# Antibody Fv design against a Schistosomatidae UPF0506 domain-containing protein

Target sequence: MYINTPVDALQCRKLNESCSKTVFSRCCDNLVCKMGGVNKCVKCLDFGDTCIKSSECCHGKCRLFACKNIK

Starting Fv sequences: VH: EVQLVESGGGLVQPGGSLRLSCAASGFTFSIYYMSWVRQAPGKGLEWVSVIYDDGSANYADSVKGRFTISRHNSKNTLYLQMNSLRAEDTAVYYCARVMDAFQVWGQGTTVTVSS VL: DIVMTQSPSFLSASVGDRVTITCRASQGISIDLAWYQQKPGKAPKLLIYAADDLASGVPSRFSGSGSGTEFTLTISSLQPEDFATYYCQQSYSNYPYTFGQGTKLEIK

In silico complex, binder last:
């Protein structure tokens, strides 16, 4: 029998695995889903990458939905 | 001026349904994440649901399967469809605009679930 | 779920005092911590996000600090209008968001 048990649907995605923002394909807690093209889990977002919160950015802060080089 | 205005609250019997609306103005609605947060009388804040700009959503365990968050971007409106209501769903329901945190809140709409 | 525990639950202080409220997370949440102020009959208002970033329009007497599991909100010189209930909230995962139980601040 093919899966779709709640447990399988809830496993978090690891580094470089495909992802989304939904619970079904979210990245594991220390990773961030890099959006915009092939969505993959990364450790943090580079300047210019789309973000929703500052902790997602490798450096700087999240402003206007992008990681900005600001304090 | 950024504004969020909730409506659709009221008195409903257990097992009933209600649909809440949140009218947004003063910002580009379609690019923001939106959320519902509720507060039972005399109690603290409880997150209910979030909807992302792509229409995908997450829910608190207490409402999964009963509540559905949705948005209509061309109408600048957020919705919460509440089915199979229970007494513990009695609360003020706030909509909020999300960026990093819940930045902007509406005034709330009251839902009372009582026999 | 990540449990957020505030202390104290109730605090009484005088105008001009320095007030500190703490929030502890049941697991590490990086800097994904916000603080809200709520006055009776009103919606919450964002004060601090990302642990230490002051929200637009919030007086500079409010500040936040912390990372990981322990966070503080400080009011450097308490004003009469600061009477309210304060909540912390974590956003570490994209679900669920959880709030602390609240701290009621009373001005003497």
């Amino acid at each position: 029998m093919y899966i779709n048990t709640p447990v399988d649907a809830l496993q978090c995605r690891k580094l470089n695995e495909s992802c989304s923002k939904t619970v079904f394909s979210r990245c594991c807690d220390n990773l961030v889903c890099k959006m915009g093209g092939v969505n993959k889990c990364v450790k943090c977002l580079d300047f210019g990458d789309t973000c929703i919160k500052s902790s997602e950015c490798c450096h700087g802060k999240c402003r206007l939905f992008a990681c900005k080089n600001i304090k | 001026e950024v504004q969020l205005v909730e409506s659709g609250g009221g008195l409903v019997q257990p097992g009933g349904s209600l649909r809440l609306s949140c009218a947004a103005s003063g910002f580009t609605f379609s690019i923001y994440y939106m959320s519902w947060v509720r507060q039972a009388p005399g109690k603290g804040l409880e997150w209910v649901s979030v909807i992302y700009d792509d229409g995908s959503a997450n829910y608190a365990d207490s409402v999964k399967g009963r509540f559905t968050i949705s948005r209509h971007n061309s109408k600048n409106t957020l919705y919460l469809q509440m089915n199979s209501l229970r007494a513990e769903d009695t609360a003020v329901y706030y909509c909020a605009r999300v960026m990093d945190a819940f930045q902007v809140w509406g005034q709330g709409t009251t839902v009372t679930v009582s026999s | 779920d990540i449990v957020m525990t505030q202390s104290p639950s109730f605090l009484s202080a005088s105008v001009g005092d320095r007030v500190t409220i703490t929030c502890r997370a049941s697991q590490g949440i990086s800097i994904d911590l916000a603080w809200y102020q709520q006055k009776p009959g009103k919606a919450p208002k964002l004060l601090i996000y990302a642990a230490d970033d002051l929200a637009s329009g919030v007086p500079s007497r409010f500040s936040g600090s912390g990372s990981g599991t322990e966070f503080t909100l400080t009011i450097s010189s308490l004003q009469p209008e600061d009477f309210a209930t304060y909540y912390c909230q974590q956003s570490y995962s994209n679900y669920p968001y959880t709030f602390g139980q609240g701290t009621k601040l009373e001005i003497k």

The site on this UPF0506 domain-containing protein combined hydrophobic and basic surfaces. The heavy chain covered target Ile52 and Phe65 and reached Lys21. The light chain met target Lys53, Lys61 and Arg63, along with Ser55, Asp29 and Val23.

Binder residues are labelled heavy or light and numbered sequentially along each chain, not by an antibody scheme. All structures and outcomes were computed rather than measured.

## 1. Heavy Tyr32Thr

Predicted affinity fell with heavy Tyr32Thr. The CDR-H1 tyrosine had rested against target Phe65, and the variant could not be placed reliably. Threonine was probably too short to replace that aromatic contact.

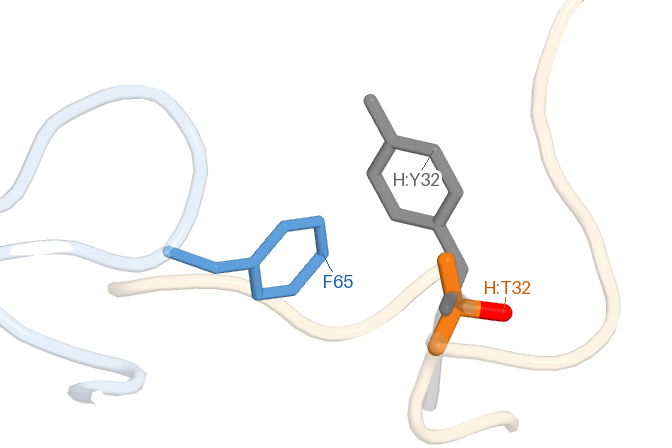
Heavy Tyr32Thr is overlaid on the earlier pose, with the old side chain gray, the new one orange and target Phe65 blue. Here and below, any dashes link polar atoms that lie close in one sampled model; the text follows the consensus of the predictions, so the two can differ.

## 2. Light Pro96Arg

Light Pro96Arg was expected to enhance affinity and entered the working design. Neither residue at this CDR-L3 position touched the target consistently, but light Asn94 gained contact with target Ile52. Removing proline's backbone constraint may have let the loop settle differently.

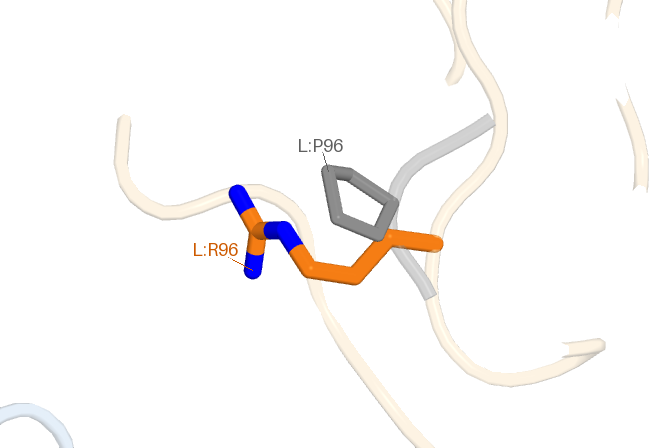
Light Pro96Arg is shown with no target residue near enough to draw.

## 3. Heavy Tyr32Trp + heavy Asn58Ala + light Tyr49Asp

Heavy Tyr32Trp + heavy Asn58Ala + light Tyr49Asp lowered predicted affinity. Tryptophan kept the contact with target Phe65 and alanine gave up only marginal contacts, but aspartate lost the tyrosine's hydrogen bond and packing with target Arg63.

The pose shifted, bringing CDR-H2 against target Thr22, Val23 and Phe24. Hydrogen bonds broke from heavy Asp100 to target Ile52 and Ser54, and from light Tyr92 to target Lys53. No single replacement could be blamed.

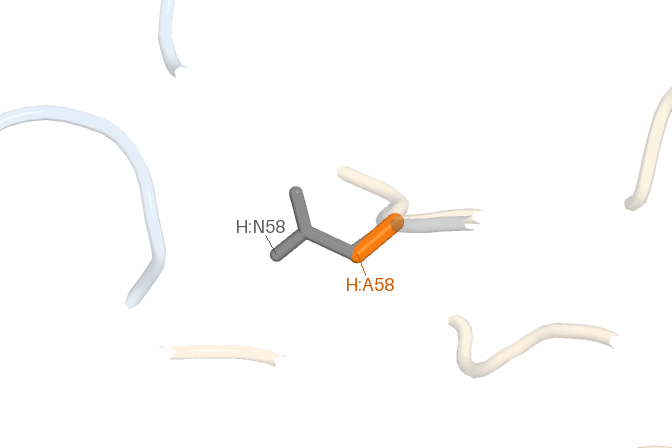
Heavy Asn58Ala is shown with the old binder overlaid on the new pose and no target residue within drawing range.

## 4. Heavy Ala57Gly + heavy Tyr59Glu + heavy Met99Phe

Predicted affinity rose with heavy Ala57Gly + heavy Tyr59Glu + heavy Met99Phe, and all three were carried forward. In CDR-H3, methionine had lain against target Leu64 and Phe65, whereas phenylalanine contacted Ile52, Cys62 and Phe65. A rigid ring plausibly filled this hydrophobic patch better. The two CDR-H2 positions had no stable contacts before or after, though indirect contributions remained possible.

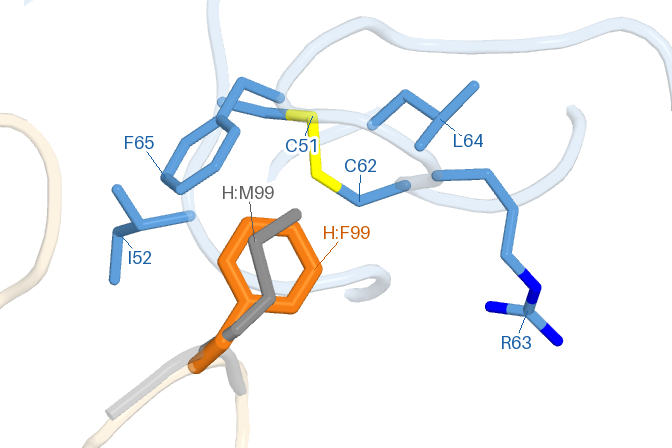
Heavy Met99Phe is shown among target Ile52, Cys62, Leu64 and Phe65.

## 5. Light Ile31Leu + light Asp32Ser + light Tyr92Lys

Light Ile31Leu + light Asp32Ser + light Tyr92Lys was expected to reduce affinity sharply. The isoleucine had touched target Ser55, while the aspartate had hydrogen-bonded to Ser55 and formed a salt bridge with target Lys53. The tyrosine had engaged target Asp29 and, through its backbone, Lys53.

No dependable pose emerged. Removing an acid and adding a base near that lysine was probably unfavorable, but the effects were not separated.

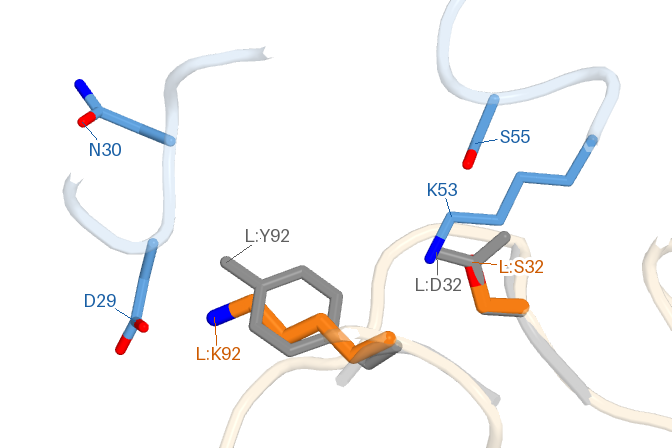
Light Tyr92Lys and Asp32Ser are overlaid on the earlier pose beside target Asp29, Asn30, Lys53 and Ser55.

## 6. Heavy Asp53Gln + light Asp53Arg + light Tyr95Gln

Predicted affinity fell steeply with heavy Asp53Gln + light Asp53Arg + light Tyr95Gln. Salt bridges had linked heavy Asp53 to target Lys21, and light Asp53 to target Lys61 and Arg63. Light Tyr95 had contacted target Val7, Val23 and Arg26, hydrogen-bonding to the last. The new pose was uncertain, but an arginine facing basic residues may have added repulsion to the loss of these side chains.

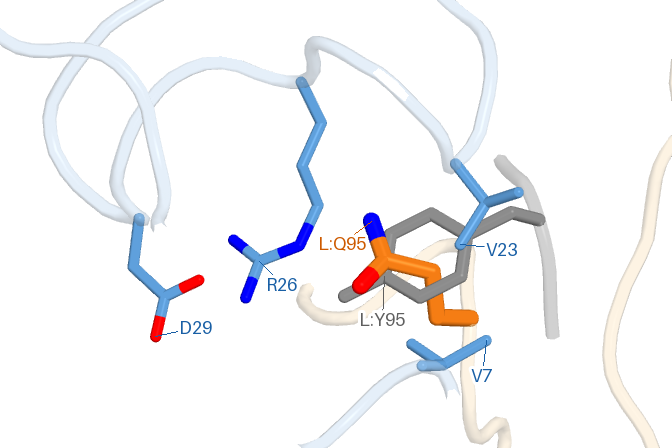
Light Tyr95Gln is shown with target Val7, Val23, Arg26 and Asp29.

## 7. Heavy Phe99Asp

Heavy Phe99Asp caused a large drop in predicted affinity. Where the ring had nestled against target Ile52, Cys62 and Phe65, aspartate only grazed Ile52 and Phe65. Heavy Asp100 gained a hydrogen bond to target Ser54, but light Ile31 left target Ser55 and light Tyr95 lost its bond to target Arg26. A short, charged side chain appeared poorly suited to this nonpolar patch.

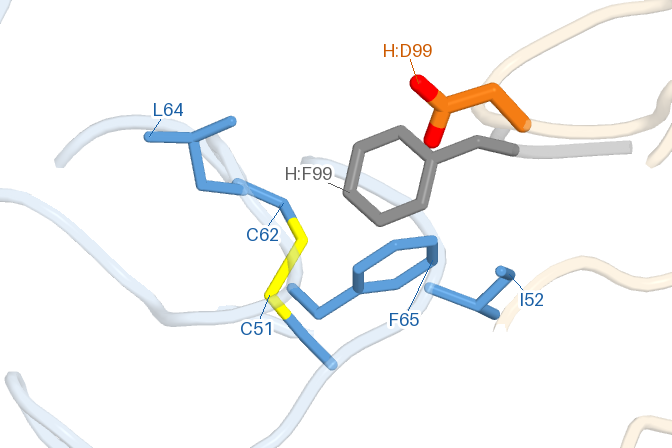
Heavy Phe99Asp is shown among target Ile52, Cys62, Leu64 and Phe65.

## 8. Light Arg96Val

Light Arg96Val left predicted affinity essentially unchanged, and the working design kept arginine. That residue had only brushed target Val7, and valine made no lasting contact. Light Asn94 gained a hydrogen bond to target Glu56, while light Tyr95 traded its bond to target Arg26 for contact with Lys21. Valine's adequacy suggested that the earlier gain owed more to removing proline than to adding charge.

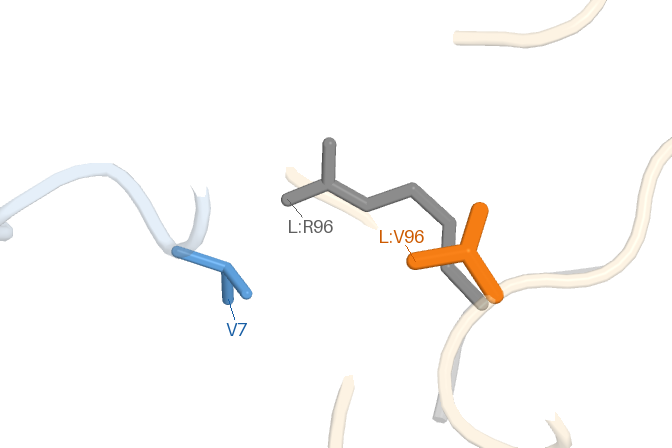
Light Arg96Val is shown beside target Val7.

## 9. Light Tyr95Arg

Light Tyr95Arg was expected to reduce affinity greatly. The tyrosine had lain against target Val7, Val23 and Arg26 and hydrogen-bonded to Arg26, and without it the binder found no convincing placement. Arginine probably lost the ring's packing while bringing like charges together.

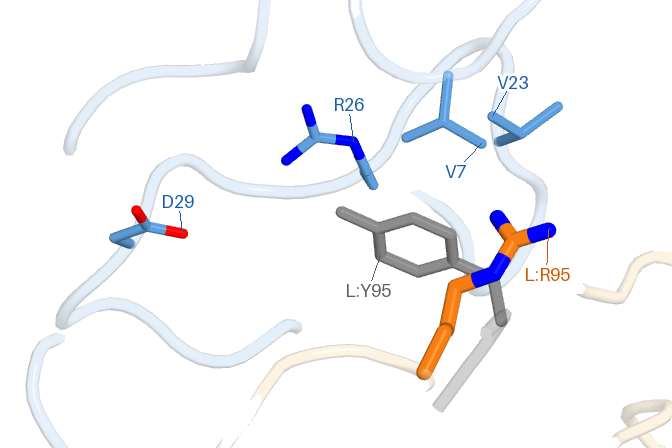
Light Tyr95Arg is shown with target Val7, Val23, Arg26 and Asp29.

## 10. Heavy Tyr52Trp

Heavy Tyr52Trp raised predicted affinity and joined the working design. Tyrosine had reached only target Lys21, whereas the larger indole spanned Lys21, Thr22 and Val23. Nearby in CDR-H2, heavy Asp54 gained contact with target Thr22, and heavy Ser56 hydrogen-bonded to the Val23 backbone.

Broader coverage of this loop apparently outweighed losing the salt bridge from heavy Asp53 to target Lys21 and the contact between light Tyr95 and target Val23.

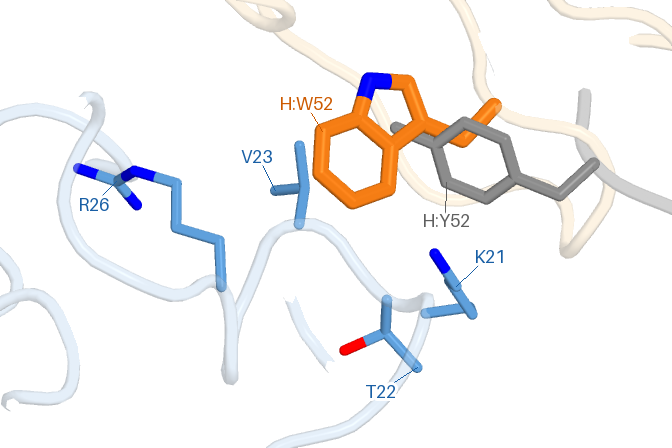
Heavy Tyr52Trp is shown with target Lys21, Thr22, Val23 and Arg26.

## 11. Heavy Asn58Gly

Predicted affinity fell sharply with heavy Asn58Gly. By this stage the asparagine touched target Val7 and hydrogen-bonded to Asp8, while glycine merely skimmed target Asn4. Heavy Ser56 also lost target Phe24, and light Arg96 lost a salt bridge it had acquired with Asp8. New contacts with target Tyr2 and Asn4 and a restored Lys21 salt bridge did not compensate, suggesting that the polar network around Asp8 mattered.

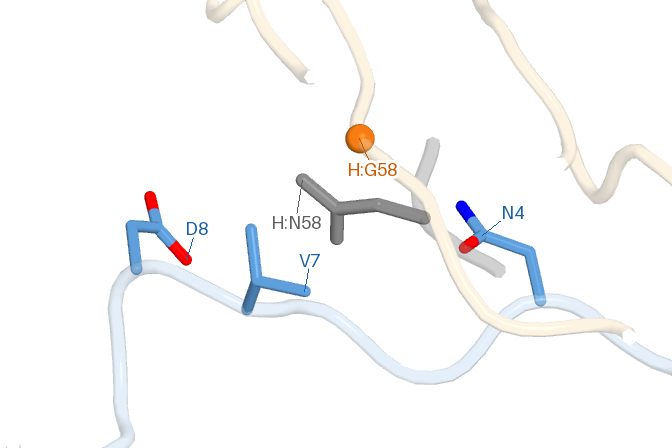
Heavy Asn58Gly is shown with target Asn4, Val7 and Asp8.

## 12. Light Ile31Leu

On its own, light Ile31Leu greatly reduced predicted affinity. Leucine failed to keep isoleucine's contact with target Ser55, and heavy Asn58 lost its hydrogen bond to target Asp8. Side-chain branching seemed important here, although these modest changes did not fully explain so large a fall.

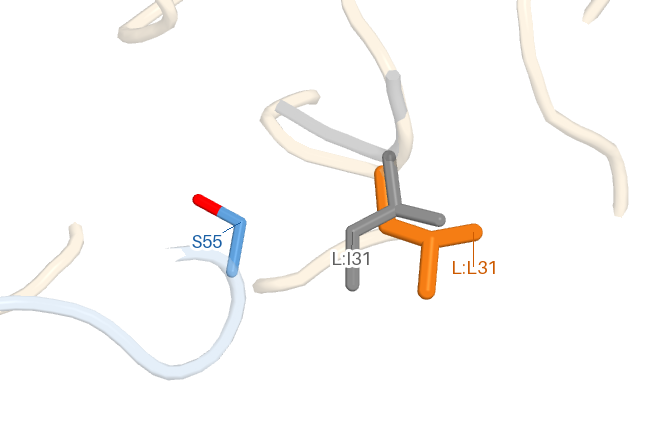
Light Ile31Leu is shown beside target Ser55.

## 13. Heavy Asp53Gly + light Ser30Arg + light Ala50Tyr

Heavy Asp53Gly + light Ser30Arg + light Ala50Tyr was expected to reduce affinity severely. The original residues had only grazed target Lys21, Ser55 and Ser54, respectively, and the variant had no reliable pose. Bulkier light-chain residues may have crowded the target helix, or glycine may have loosened CDR-H2.

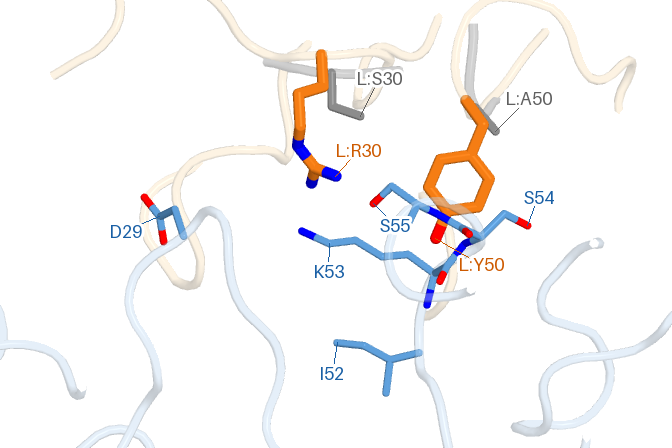
Light Ser30Arg and Ala50Tyr are overlaid on the earlier pose near target Asp29, Ile52, Lys53, Ser54 and Ser55.

## 14. Light Tyr49Ile

A steep fall in predicted affinity followed light Tyr49Ile. This framework tyrosine had both pressed against and hydrogen-bonded to target Arg63. Isoleucine, lacking the ring and hydroxyl, did neither. CDR-L3 gained contacts with target Asp29 and Val23, but CDR-H2 lost contacts along target Thr22 to Phe24. Since aspartate had also lost Arg63, tyrosine's combination of flat surface and polar tip seemed valuable.

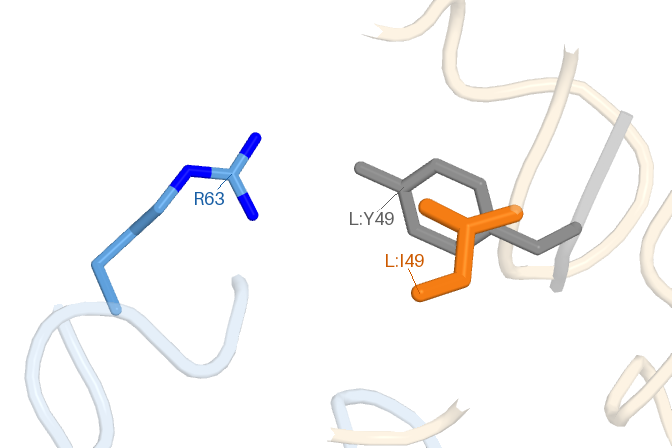
Light Tyr49Ile is shown beside target Arg63.

## 15. Heavy Tyr33Met + light Ala50Val + light Ser93Thr

Predicted affinity was far lower with heavy Tyr33Met + light Ala50Val + light Ser93Thr. Methionine scarcely reached target Ile52, which the tyrosine had covered, and both light-chain positions remained marginal. Contacts grew at target Ser54, but CDR-H2 lost interactions with target Thr22, Val23 and Asp8. Loss of the ring was a plausible cause, though it was never isolated.

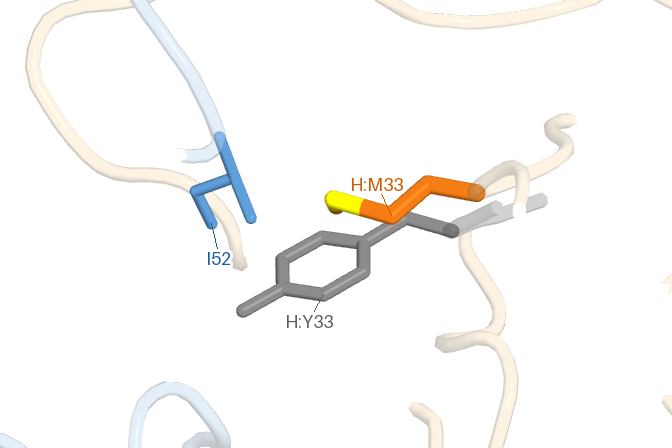
Heavy Tyr33Met is shown beside target Ile52.

## 16. Heavy Gly57Gln

Heavy Gly57Gln was expected to reduce affinity greatly. Both residues made only glancing contact with target Val7 and Val23, so the contacts did not explain the result. Glycine may have allowed a CDR-H2 backbone shape that glutamine disfavored.

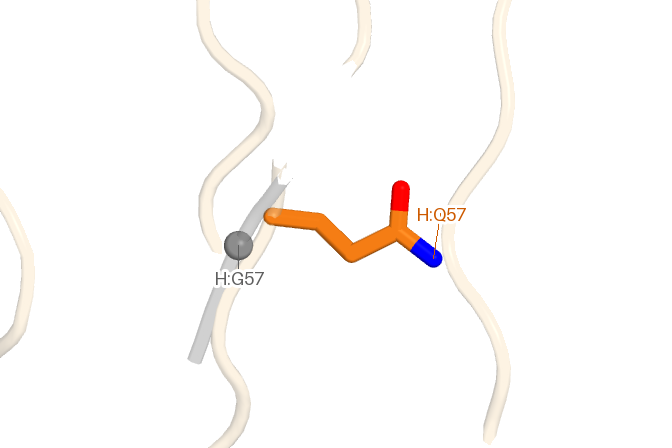
Heavy Gly57Gln is shown with no target residue close enough to draw.

## The resulting design and what the predictions favored

The best design came from variant 10 and had far higher predicted affinity than the start, with a confidently modelled interface. It carried heavy Tyr52Trp + heavy Ala57Gly + heavy Tyr59Glu + heavy Met99Phe + light Pro96Arg.

Final Fv sequences: VH: EVQLVESGGGLVQPGGSLRLSCAASGFTFSIYYMSWVRQAPGKGLEWVSVIWDDGSGNEADSVKGRFTISRHNSKNTLYLQMNSLRAEDTAVYYCARVFDAFQVWGQGTTVTVSS VL: DIVMTQSPSFLSASVGDRVTITCRASQGISIDLAWYQQKPGKAPKLLIYAADDLASGVPSRFSGSGSGTEFTLTISSLQPEDFATYYCQQSYSNYRYTFGQGTKLEIK

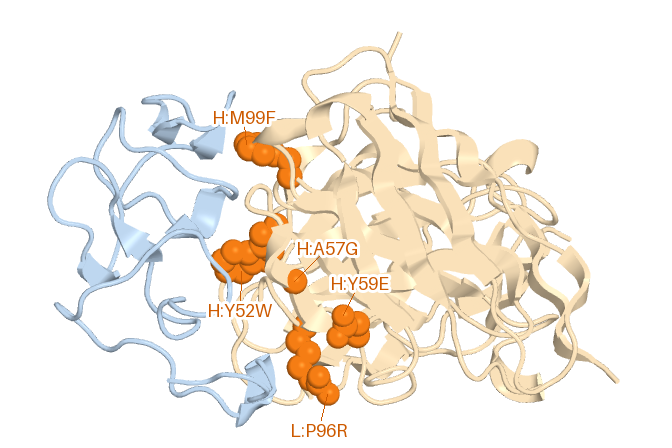
The whole final complex is shown with the target pale blue, the binder pale orange and the side chains changed from the start as orange spheres.

On the heavy chain, the predictions favored aromatic side chains: Tyr32, Tyr33 and Phe99 over the target's Ile52 and Phe65 patch, and Trp52 across target Lys21 to Val23. They also favored flexible heavy Gly57 and polar heavy Asn58 near target Asp8. Heavy Asp100, never varied, bonded to the target backbone.

On the light chain, they favored Asp32 and Asp53 opposite target Lys53, Lys61 and Arg63, although these acids were replaced only in combinations. Light Tyr49 and Tyr95 suited target Arg63 and Arg26, and beta-branched light Ile31 suited target Ser55. Light position 96 accepted arginine or valine when compared, before the Asp8 salt bridge appeared.

The predictions argued against charge in the hydrophobic patch, basic residues facing the target's lysines and arginines, removal of interface rings and, less certainly, extra bulk beside target Ser54 and Ser55.